# A nanobody at the surface of a LytTR domain

The target was a LytTR family DNA-binding domain-containing protein from an unclassified *Chitinophaga*, possibly just one domain of it.

Target sequence: MNDILFVEAMENYAAIHVPDRKIITHLTLKMLQEHLPATSFVQPHKSYLVAIDKINSIEGNTLYVGAFQIPVSKYQKEETLQRILHNRFLKR

Starting nanobody: QVQLQESGGGLVQAGGSLRLSCAASGSSISGYIAGWYRQAPGKQREFVAISLLDVSRYAGSVKGRFTISRDNAKNTVYLQMNSLEPEDTAVYYCNVLMNGRDYWGQGTQVTVSA

In silico complex, binder last:
Amino acid sequence: MNDILFVEAMENYAAIHVPDRKIITHLTLKMLQEHLPATSFVQPHKSYLVAIDKINSIEGNTLYVGAFQIPVSKYQKEETLQRILHNRFLKR
Amino acid sequence: QVQLQESGGGLVQAGGSLRLSCAASGSSISGYIAGWYRQAPGKQREFVAISLLDVSRYAGSVKGRFTISRDNAKNTVYLQMNSLEPEDTAVYYCNVLMNGRDYWGQGTQVTVSA
């Protein structure tokens, strides 16, 4: 759980990325969100669920998470940034 | 990797204004969370304001009076402090969170006299 970097939805499965490997599941992003801490994850794009604590930086519409580049949709961008800042505020 | 230098503190009468600056060197701070914290004597350091790109959040006690902003060309973060009160007296620290690590400046003293 603490090792999850992000989850990527594919057509028929989800890939849960942890350091150095990924875990394949038939669970949907919605189902995974129900089992993950809501304050620790953000959905910057309909196909991605990202652990806030694993975000390195954001440039333009791209989140940098370890070696990965995760898209941020224009419709989700302000909410995504607000969620990231809110998480930082809670962890003071 | 990144070094932060605050400036702009000083003594001001209640109701006055100050603008703090935090110049970063060594690495660009664009795209990272940056903010301001403060510590009054005998108290724990407390959150004042943070920003990421064009969004920001404020402590309730300063909301409407303080404004955080950035100048990416100068690699600098600002805190505009208006309507200052004696309770705002503290050392103000700049903070940047980069790759899971907090970087802090040395602090700048703000003193608000009645």
């Amino acid at each position: 759980m603490n090792d999850i970097l992000f989850v990527e939805a594919m057509e028929n499965y989800a890939a849960i990325h942890v350091p150095d490997r990924k875990i394949i599941t038939h669970l949907t992003l919605k189902m995974l969100q129900e089992h993950l801490p809501a304050t620790s994850f953000v959905q910057p794009h309909k196909s991605y669920l990202v652990a806030i604590d694993k975000i390195n930086s954001i440039e333009g519409n791209t989140l940098y998470v370890g070696a990965f580049q995760i898209p941020v949709s224009k419709y989700q961008k302000e909410e995504t940034l607000q969620r990231i800042l809110h998480n930082r505020f809670l962890k003071r | 990797q990144v070094q932060l230098q605050e400036s702009g503190g000083g003594l001001v009468q209640a109701g006055g204004s100050l603008r703090l600056s935090c110049a970063a060197s060594g690495s660009s701070i664009s795209g990272y969370i940056a903010g301001w914290y403060r510590q009054a004597p005998g108290k724990q350091r407390e959150f004042v304001a943070i920003s990421l790109l064009d969004v920001s959040r404020y402590a309730g006690s300063v909301k409407g009076r303080f404004t955080i902003s950035r100048d990416n060309a100068k690699n600098t973060v600002y805190l505009q402090m208006n309507s200052l009160e004696p309770e705002d007296t503290a050392v103000y620290y700049c903070n940047v969170l980069m790759n899971g690590r907090d970087y802090w400046g040395q602090g700048t003293q703000v003193t608000v006299s009645a």

The site combined a target strand, Asn56 to Ile58, with a helical surface bearing Leu81, Ile84, Leu85, His86, Arg88 and Phe89. The nanobody's CDR1 and CDR2 spanned strand and helix, while CDR3 reached Arg88 and Asn56. Numbering here runs sequentially along each chain rather than following an antibody scheme.

Every structure and every change in binding described here was computed, and none was measured. Each mutant was built on the best design so far, the incumbent, and compared with it.

## 1. Ile33→Tyr

We began in the nanobody's CDR1, where Ile33 rested against the target's Leu85 and Arg88. Tyrosine was predicted to impair binding severely. No reliable complex emerged, leaving no contacts to inspect, but a large aromatic ring may not have fitted where the compact isoleucine sat.

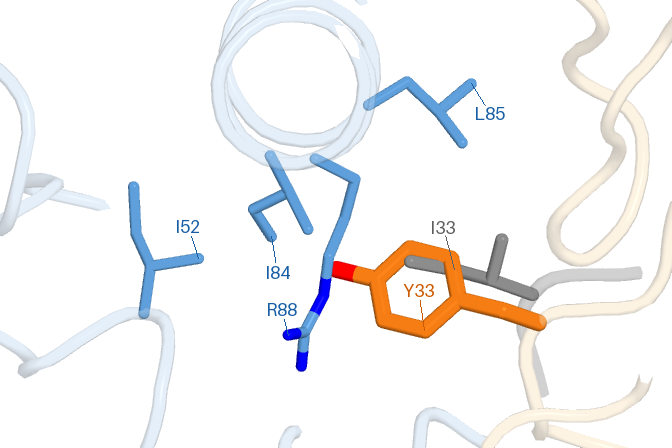
Ile33→Tyr near target Ile84, Leu85 and Arg88, with the old side chain gray, the new one orange and target residues blue. In every panel, a dashed line is a polar contact in that particular model; only those that persist from model to model count as bonds in the text.

## 2. Leu52→Met

Leu52, in CDR2, lay among the target's hydrophobic Ile58, Leu81, Ile84 and Leu85. With methionine, predicted binding was essentially unchanged, and leucine stayed. The new side chain kept all those partners and added Ser57, while the binder's Asn99 lost a hydrogen bond to target Asn56. A flexible, nonpolar chain could apparently fill much the same space.

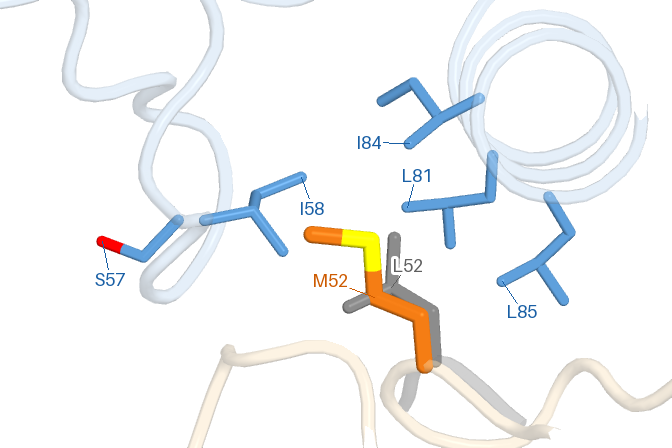
Leu52→Met among target Ser57, Ile58, Leu81, Ile84 and Leu85.

## 3. Leu52→Phe

Phenylalanine was then offered to the same hydrophobic cluster between the target's strand and helix. This mutant was expected to be a much weaker binder, and its placement was uncertain. Given the result with methionine, the likely difficulty was shape: a broad, rigid ring cannot bend around its neighbors.

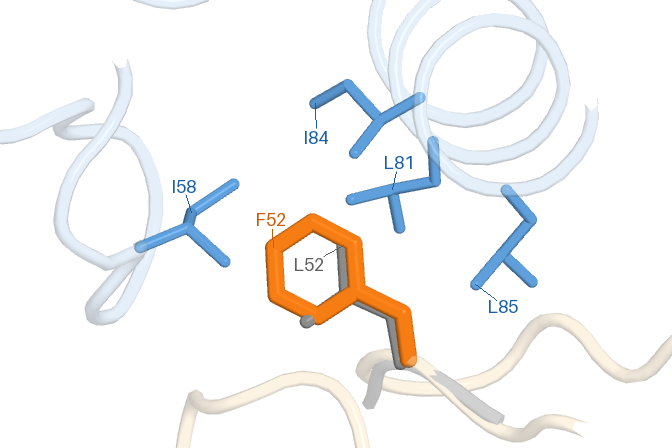
Leu52→Phe, laid onto the earlier design's pose, with target Ile58, Leu81, Ile84 and Leu85.

## 4. Asn99→Ala

In CDR3, Asn99 made a hydrogen bond to the target's Asn56. Trimming it to alanine was predicted to be neutral, and the substitution was not kept. Alanine made no lasting target contact, so the bond was probably worth little, as often happens when water can serve as an alternative partner.

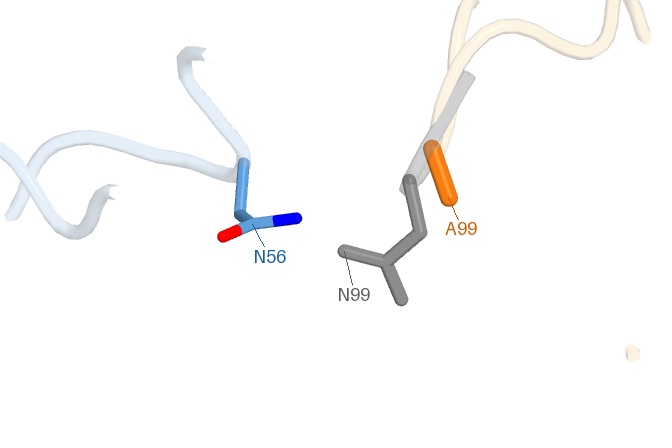
Asn99→Ala beside target Asn56.

## 5. Ile33→Met

Next, methionine replaced the isoleucine lying against target Leu85 and Arg88. Predicted binding was sharply reduced, and the nanobody could not be positioned with confidence. Since methionine is also nonpolar, hydrophobicity alone seemed insufficient here. Isoleucine's short, branched shape may have mattered, either at the interface or in supporting the nanobody's own structure.

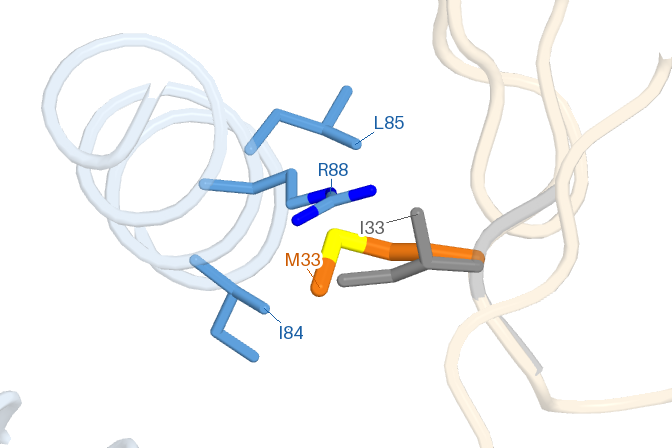
Ile33→Met near target Ile84, Leu85 and Arg88.

## 6. Ile50→Tyr

Ile50, in CDR2, also touched the target's Leu85 and Arg88. Tyrosine was predicted to improve binding, and this mutant became the incumbent. Tyr50 kept both contacts, reached Phe89 and formed a hydrogen bond with Arg88. The gain plausibly came from covering more of the helix, where an aromatic ring suits both a phenylalanine and the flat end of an arginine.

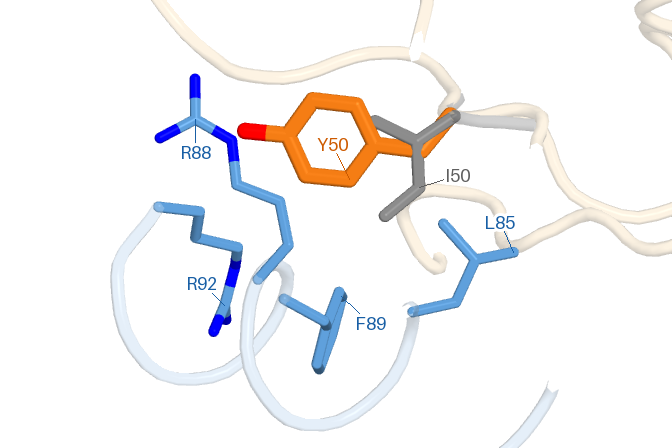
Ile50→Tyr with target Leu85, Arg88, Phe89 and Arg92.

## 7. Leu97→Asp

Leu97 in CDR3 leaned on the target's Arg88. Exchanging it for aspartate was predicted to be deleterious, so leucine remained. Asp97 still lay against Arg88 and added a salt bridge. That arginine already had an acidic partner in the binder's Asp102, however, and another may not have repaid the cost of shedding water.

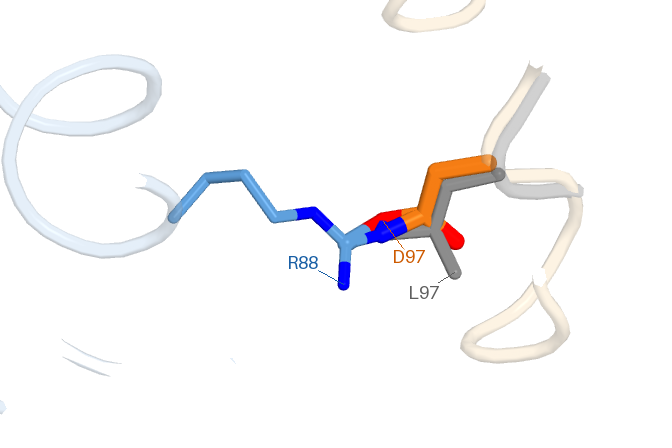
Leu97→Asp beside target Arg88.

## 8. Arg57→Tyr

The binder's Arg57, in CDR2, contacted target Leu85 and His86 and hydrogen-bonded to the histidine. The tyrosine mutant was expected to be a stronger binder and took over as incumbent, now carrying Tyr50 and Tyr57. The new ring preserved those interactions and added Phe89, although Tyr50 lost its hydrogen bond to Arg88. Broader aromatic packing probably outweighed that loss.

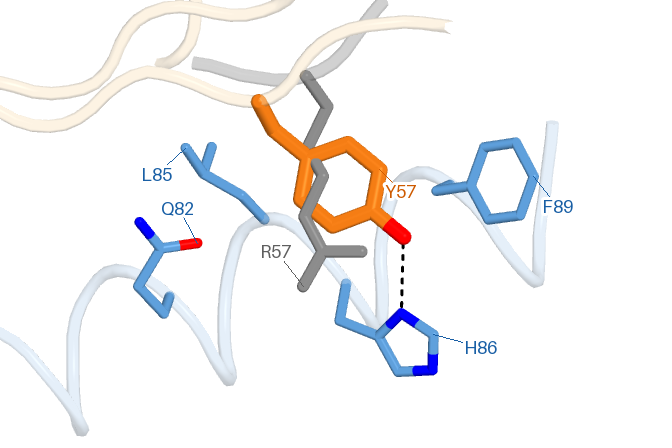
Arg57→Tyr with target Gln82, Leu85, His86 and Phe89.

## 9. Gly31→Arg

Gly31 in CDR1 made a backbone-to-backbone hydrogen bond with the target's Ile58. Arginine left predicted binding about the same, and glycine was retained. Arg31 kept the backbone bond, lay along target Ser57, Ile58, Glu59 and Tyr64, and formed a salt bridge with Glu59. Immobilizing a long side chain may have cost as much as these contacts returned.

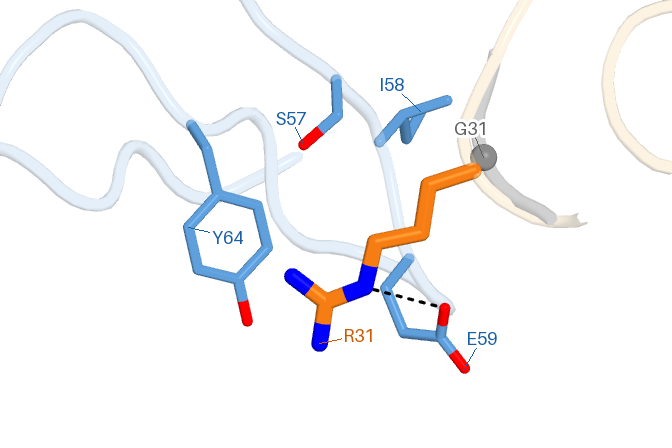
Gly31→Arg with target Ser57, Ile58, Glu59 and Tyr64.

## 10. Tyr50→Asn

In the incumbent, Tyr50 covered the target's Leu85, Arg88 and Phe89. Asparagine was predicted to impair binding. It touched only Leu85, hydrogen-bonding to its backbone, and the binder's Tyr57 lost its hydrogen bond to His86. A small polar group evidently could not replace the ring's packing.

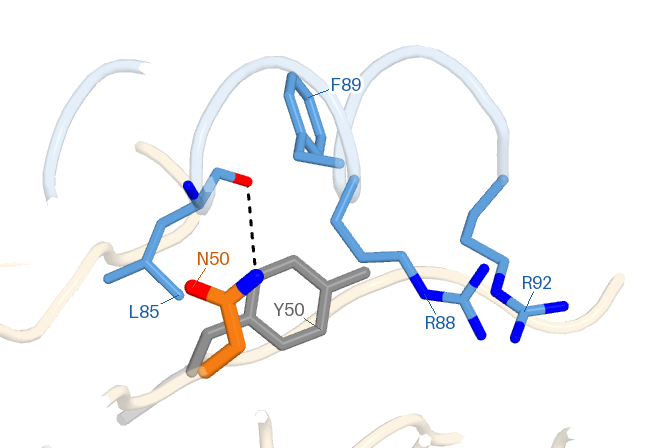
Tyr50→Asn with target Leu85, Arg88, Phe89 and Arg92.

## 11. Tyr50→Glu

Glutamate then took the place of the same ring, next to target Leu85, Arg88 and Phe89. Predicted binding fell steeply. Glu50 touched Leu85 and made a salt bridge with Arg88, but lost Phe89. The likely penalty was twofold, with aromatic packing removed and a charge placed beside hydrophobic residues.

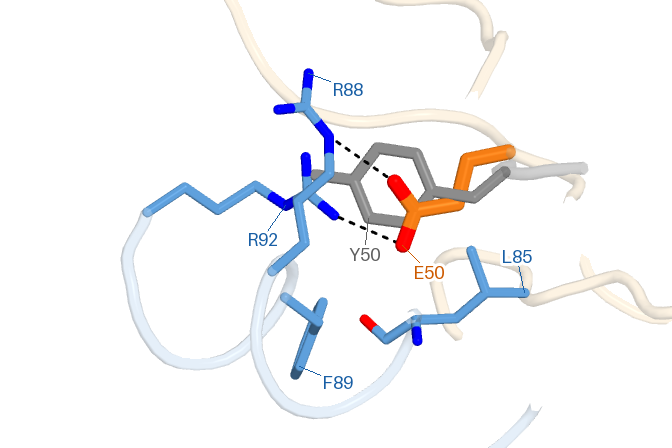
Tyr50→Glu with target Leu85, Arg88, Phe89 and Arg92.

## 12. Tyr57→Ser

The binder's Tyr57 lay over target Leu85, His86 and Phe89, with a hydrogen bond to His86. Serine was predicted to be strongly deleterious. It only grazed Leu85, and Tyr50 lost contact with Leu85 and Phe89 while regaining its hydrogen bond to Arg88. Serine was presumably too short to span this surface, and the two tyrosines may have supported each other.

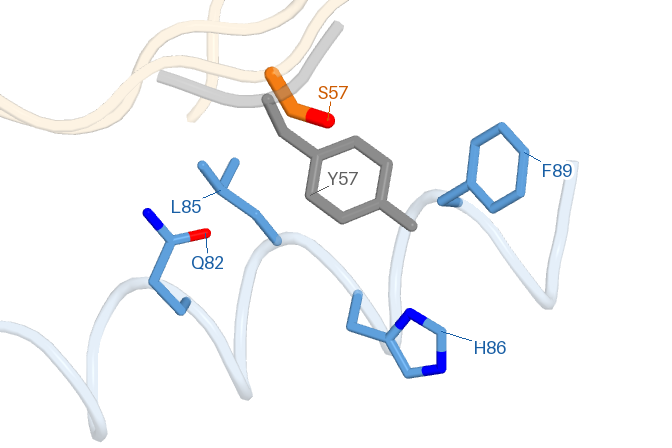
Tyr57→Ser with target Gln82, Leu85, His86 and Phe89.

## 13. Leu52→Arg

Arginine was substituted for the leucine nestled among target Ile58, Leu81, Ile84 and Leu85. A far weaker binder was expected, and the model gave no dependable arrangement. Although flexible like methionine, arginine is longer and charged, and this nonpolar cluster probably offered nothing to compensate for burying it.

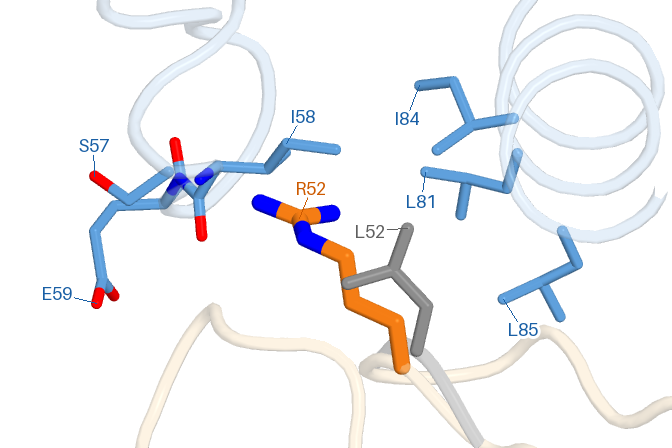
Leu52→Arg, laid onto the earlier design's pose, with target Ile58, Glu59, Leu81, Ile84 and Leu85.

## 14. Leu53→Tyr

The neighboring CDR2 residue, Leu53, touched the target's Ile58 and Leu81. With tyrosine there, predicted binding was greatly reduced. Tyr53 kept both contacts and even hydrogen-bonded to the Ile58 backbone, but Tyr50 and Tyr57 both lost contact with Leu85. The larger ring may have shifted the loop, disturbing its fit further along the helix.

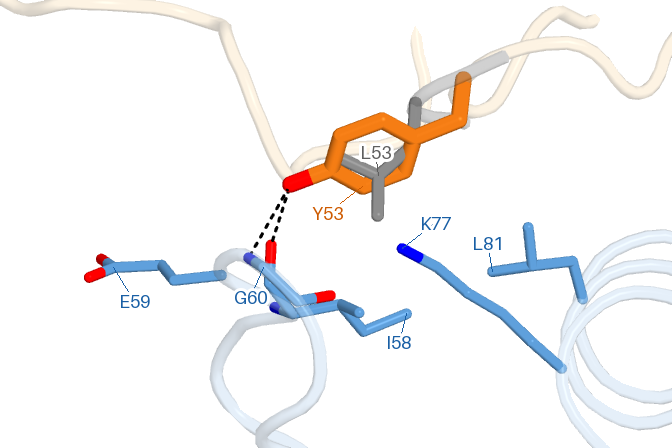
Leu53→Tyr with target Ile58, Glu59, Gly60, Lys77 and Leu81.

## 15. Ile33→Asp

Aspartate was tried in place of Ile33, which touched target Leu85 and Arg88. The substitution was predicted to be highly deleterious and yielded no trustworthy complex. A carboxylate could in principle pair with the arginine, but would suit the leucine poorly. Taken with tyrosine and methionine, this suggested a need for both isoleucine's shape and its nonpolar character.

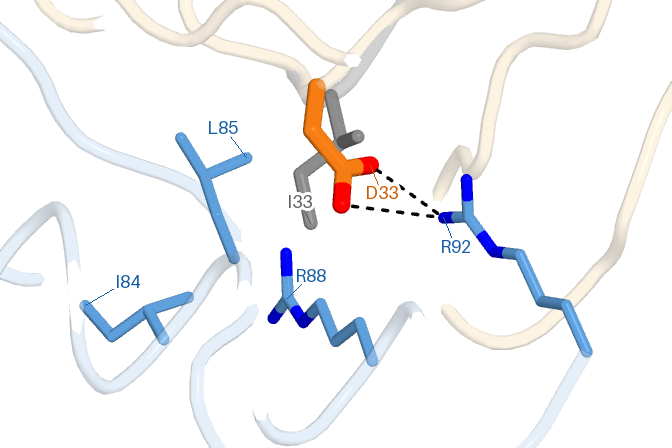
Ile33→Asp near target Ile84, Leu85, Arg88 and Arg92.

## 16. Gly31→Leu

Leucine replaced the glycine whose backbone bonded to the target's Ile58. This was predicted to impair binding drastically, with no well-defined docking. Size alone could not explain it, because arginine had been tolerated. Perhaps leucine's branching or lack of polarity was awkward near target Glu59, but there were no contacts to settle the question.

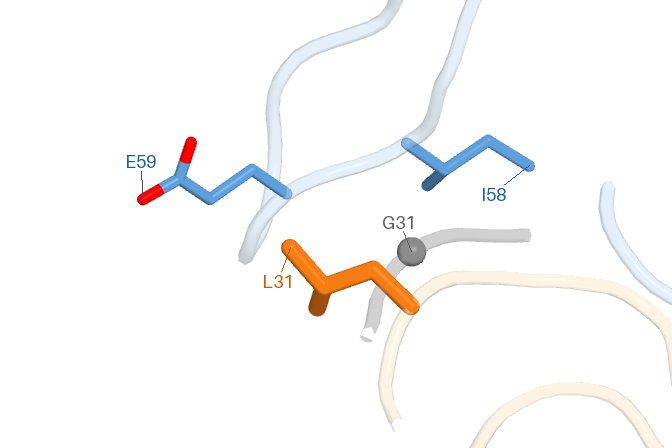
Gly31→Leu beside target Ile58 and Glu59.

## 17. Val55→Ala

In the incumbent, Val55 of CDR2 contacted the target's Leu81 and Gln82. With alanine, predicted binding was improved, and the mutant became the new incumbent. Ala55 touched only Leu81, and Tyr50 lost contact with Leu85, so the contacts did not explain the gain. Possibly a smaller side chain let the loop settle more comfortably against the helix.

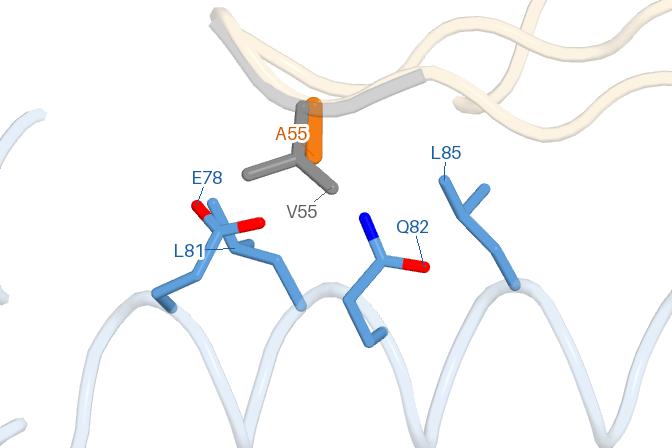
Val55→Ala with target Glu78, Leu81, Gln82 and Leu85.

## 18. Leu97→Asp

Aspartate again replaced the leucine lying on target Arg88, now in a nanobody that also carried Tyr57 and Ala55. This time it was predicted to be neutral, and the incumbent stood. Asp97 exchanged packing for a salt bridge with Arg88, apparently an even trade. The difference from mutant 7 suggested some dependence on background, though neither test favored the charge.

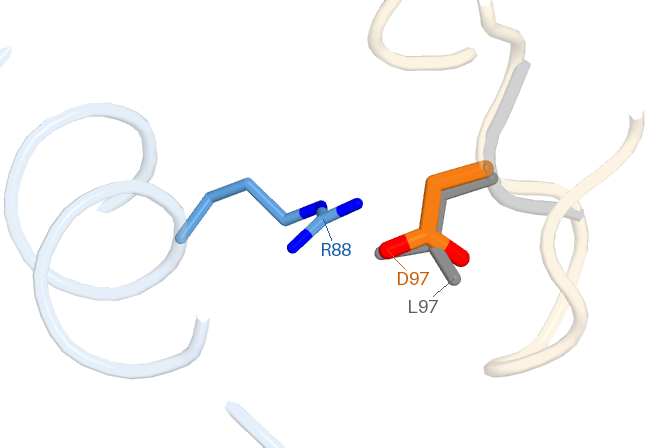
Leu97→Asp next to target Arg88.

## What this target asked of a binder

The best design overall was mutant 17, carrying Ile50→Tyr + Val55→Ala + Arg57→Tyr. It was expected to be a much stronger binder than the starting nanobody, and its interface was modelled with confidence.

Final nanobody: QVQLQESGGGLVQAGGSLRLSCAASGSSISGYIAGWYRQAPGKQREFVAYSLLDASYYAGSVKGRFTISRDNAKNTVYLQMNSLEPEDTAVYYCNVLMNGRDYWGQGTQVTVSA

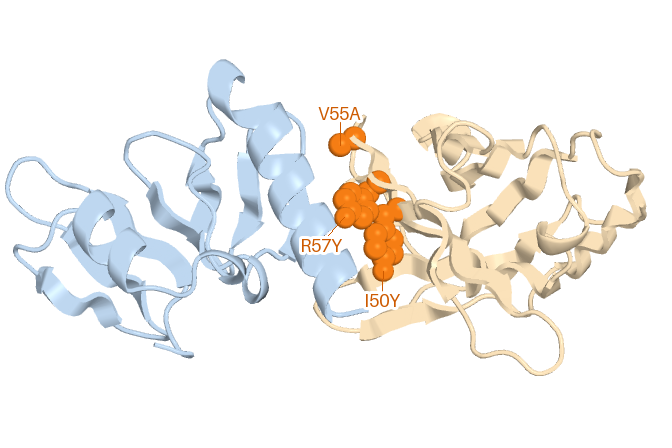
The whole final complex, with the target pale blue, the binder pale orange and the side chains that differ from the start as orange spheres.

The predictions favored a close aliphatic fit to the target's Ile58, Leu81, Ile84 and Leu85. That meant isoleucine at binder position 33, leucine or methionine at 52, leucine at 53 and a small alanine at 55. Toward target His86, Arg88 and Phe89, they favored tyrosines at binder positions 50 and 57, both reaching Phe89.

Around this core, the binder's Gly31 held the backbone of target Ile58, and framework Phe47 lay against Phe89 and Arg92. The binder's Asn95, Leu97 and Asp102 met target Arg88 with a hydrogen bond, packing and a salt bridge, respectively. Of these five, only Gly31 and Leu97 were varied. The binder's Asn99 appeared dispensable, and the closeness of its Asp54 to the like-charged target Glu78 went untested.

The predictions argued against aromatic rings at binder positions 33, 52 and 53, charges at 33, 50 and 52, methionine at 33, leucine at 31, and small polar replacements for either CDR2 tyrosine. No added salt bridge improved predicted binding. What the predictions favored was well-fitted packing, with rings near the target's Phe89 and aliphatic side chains between its strand and helix.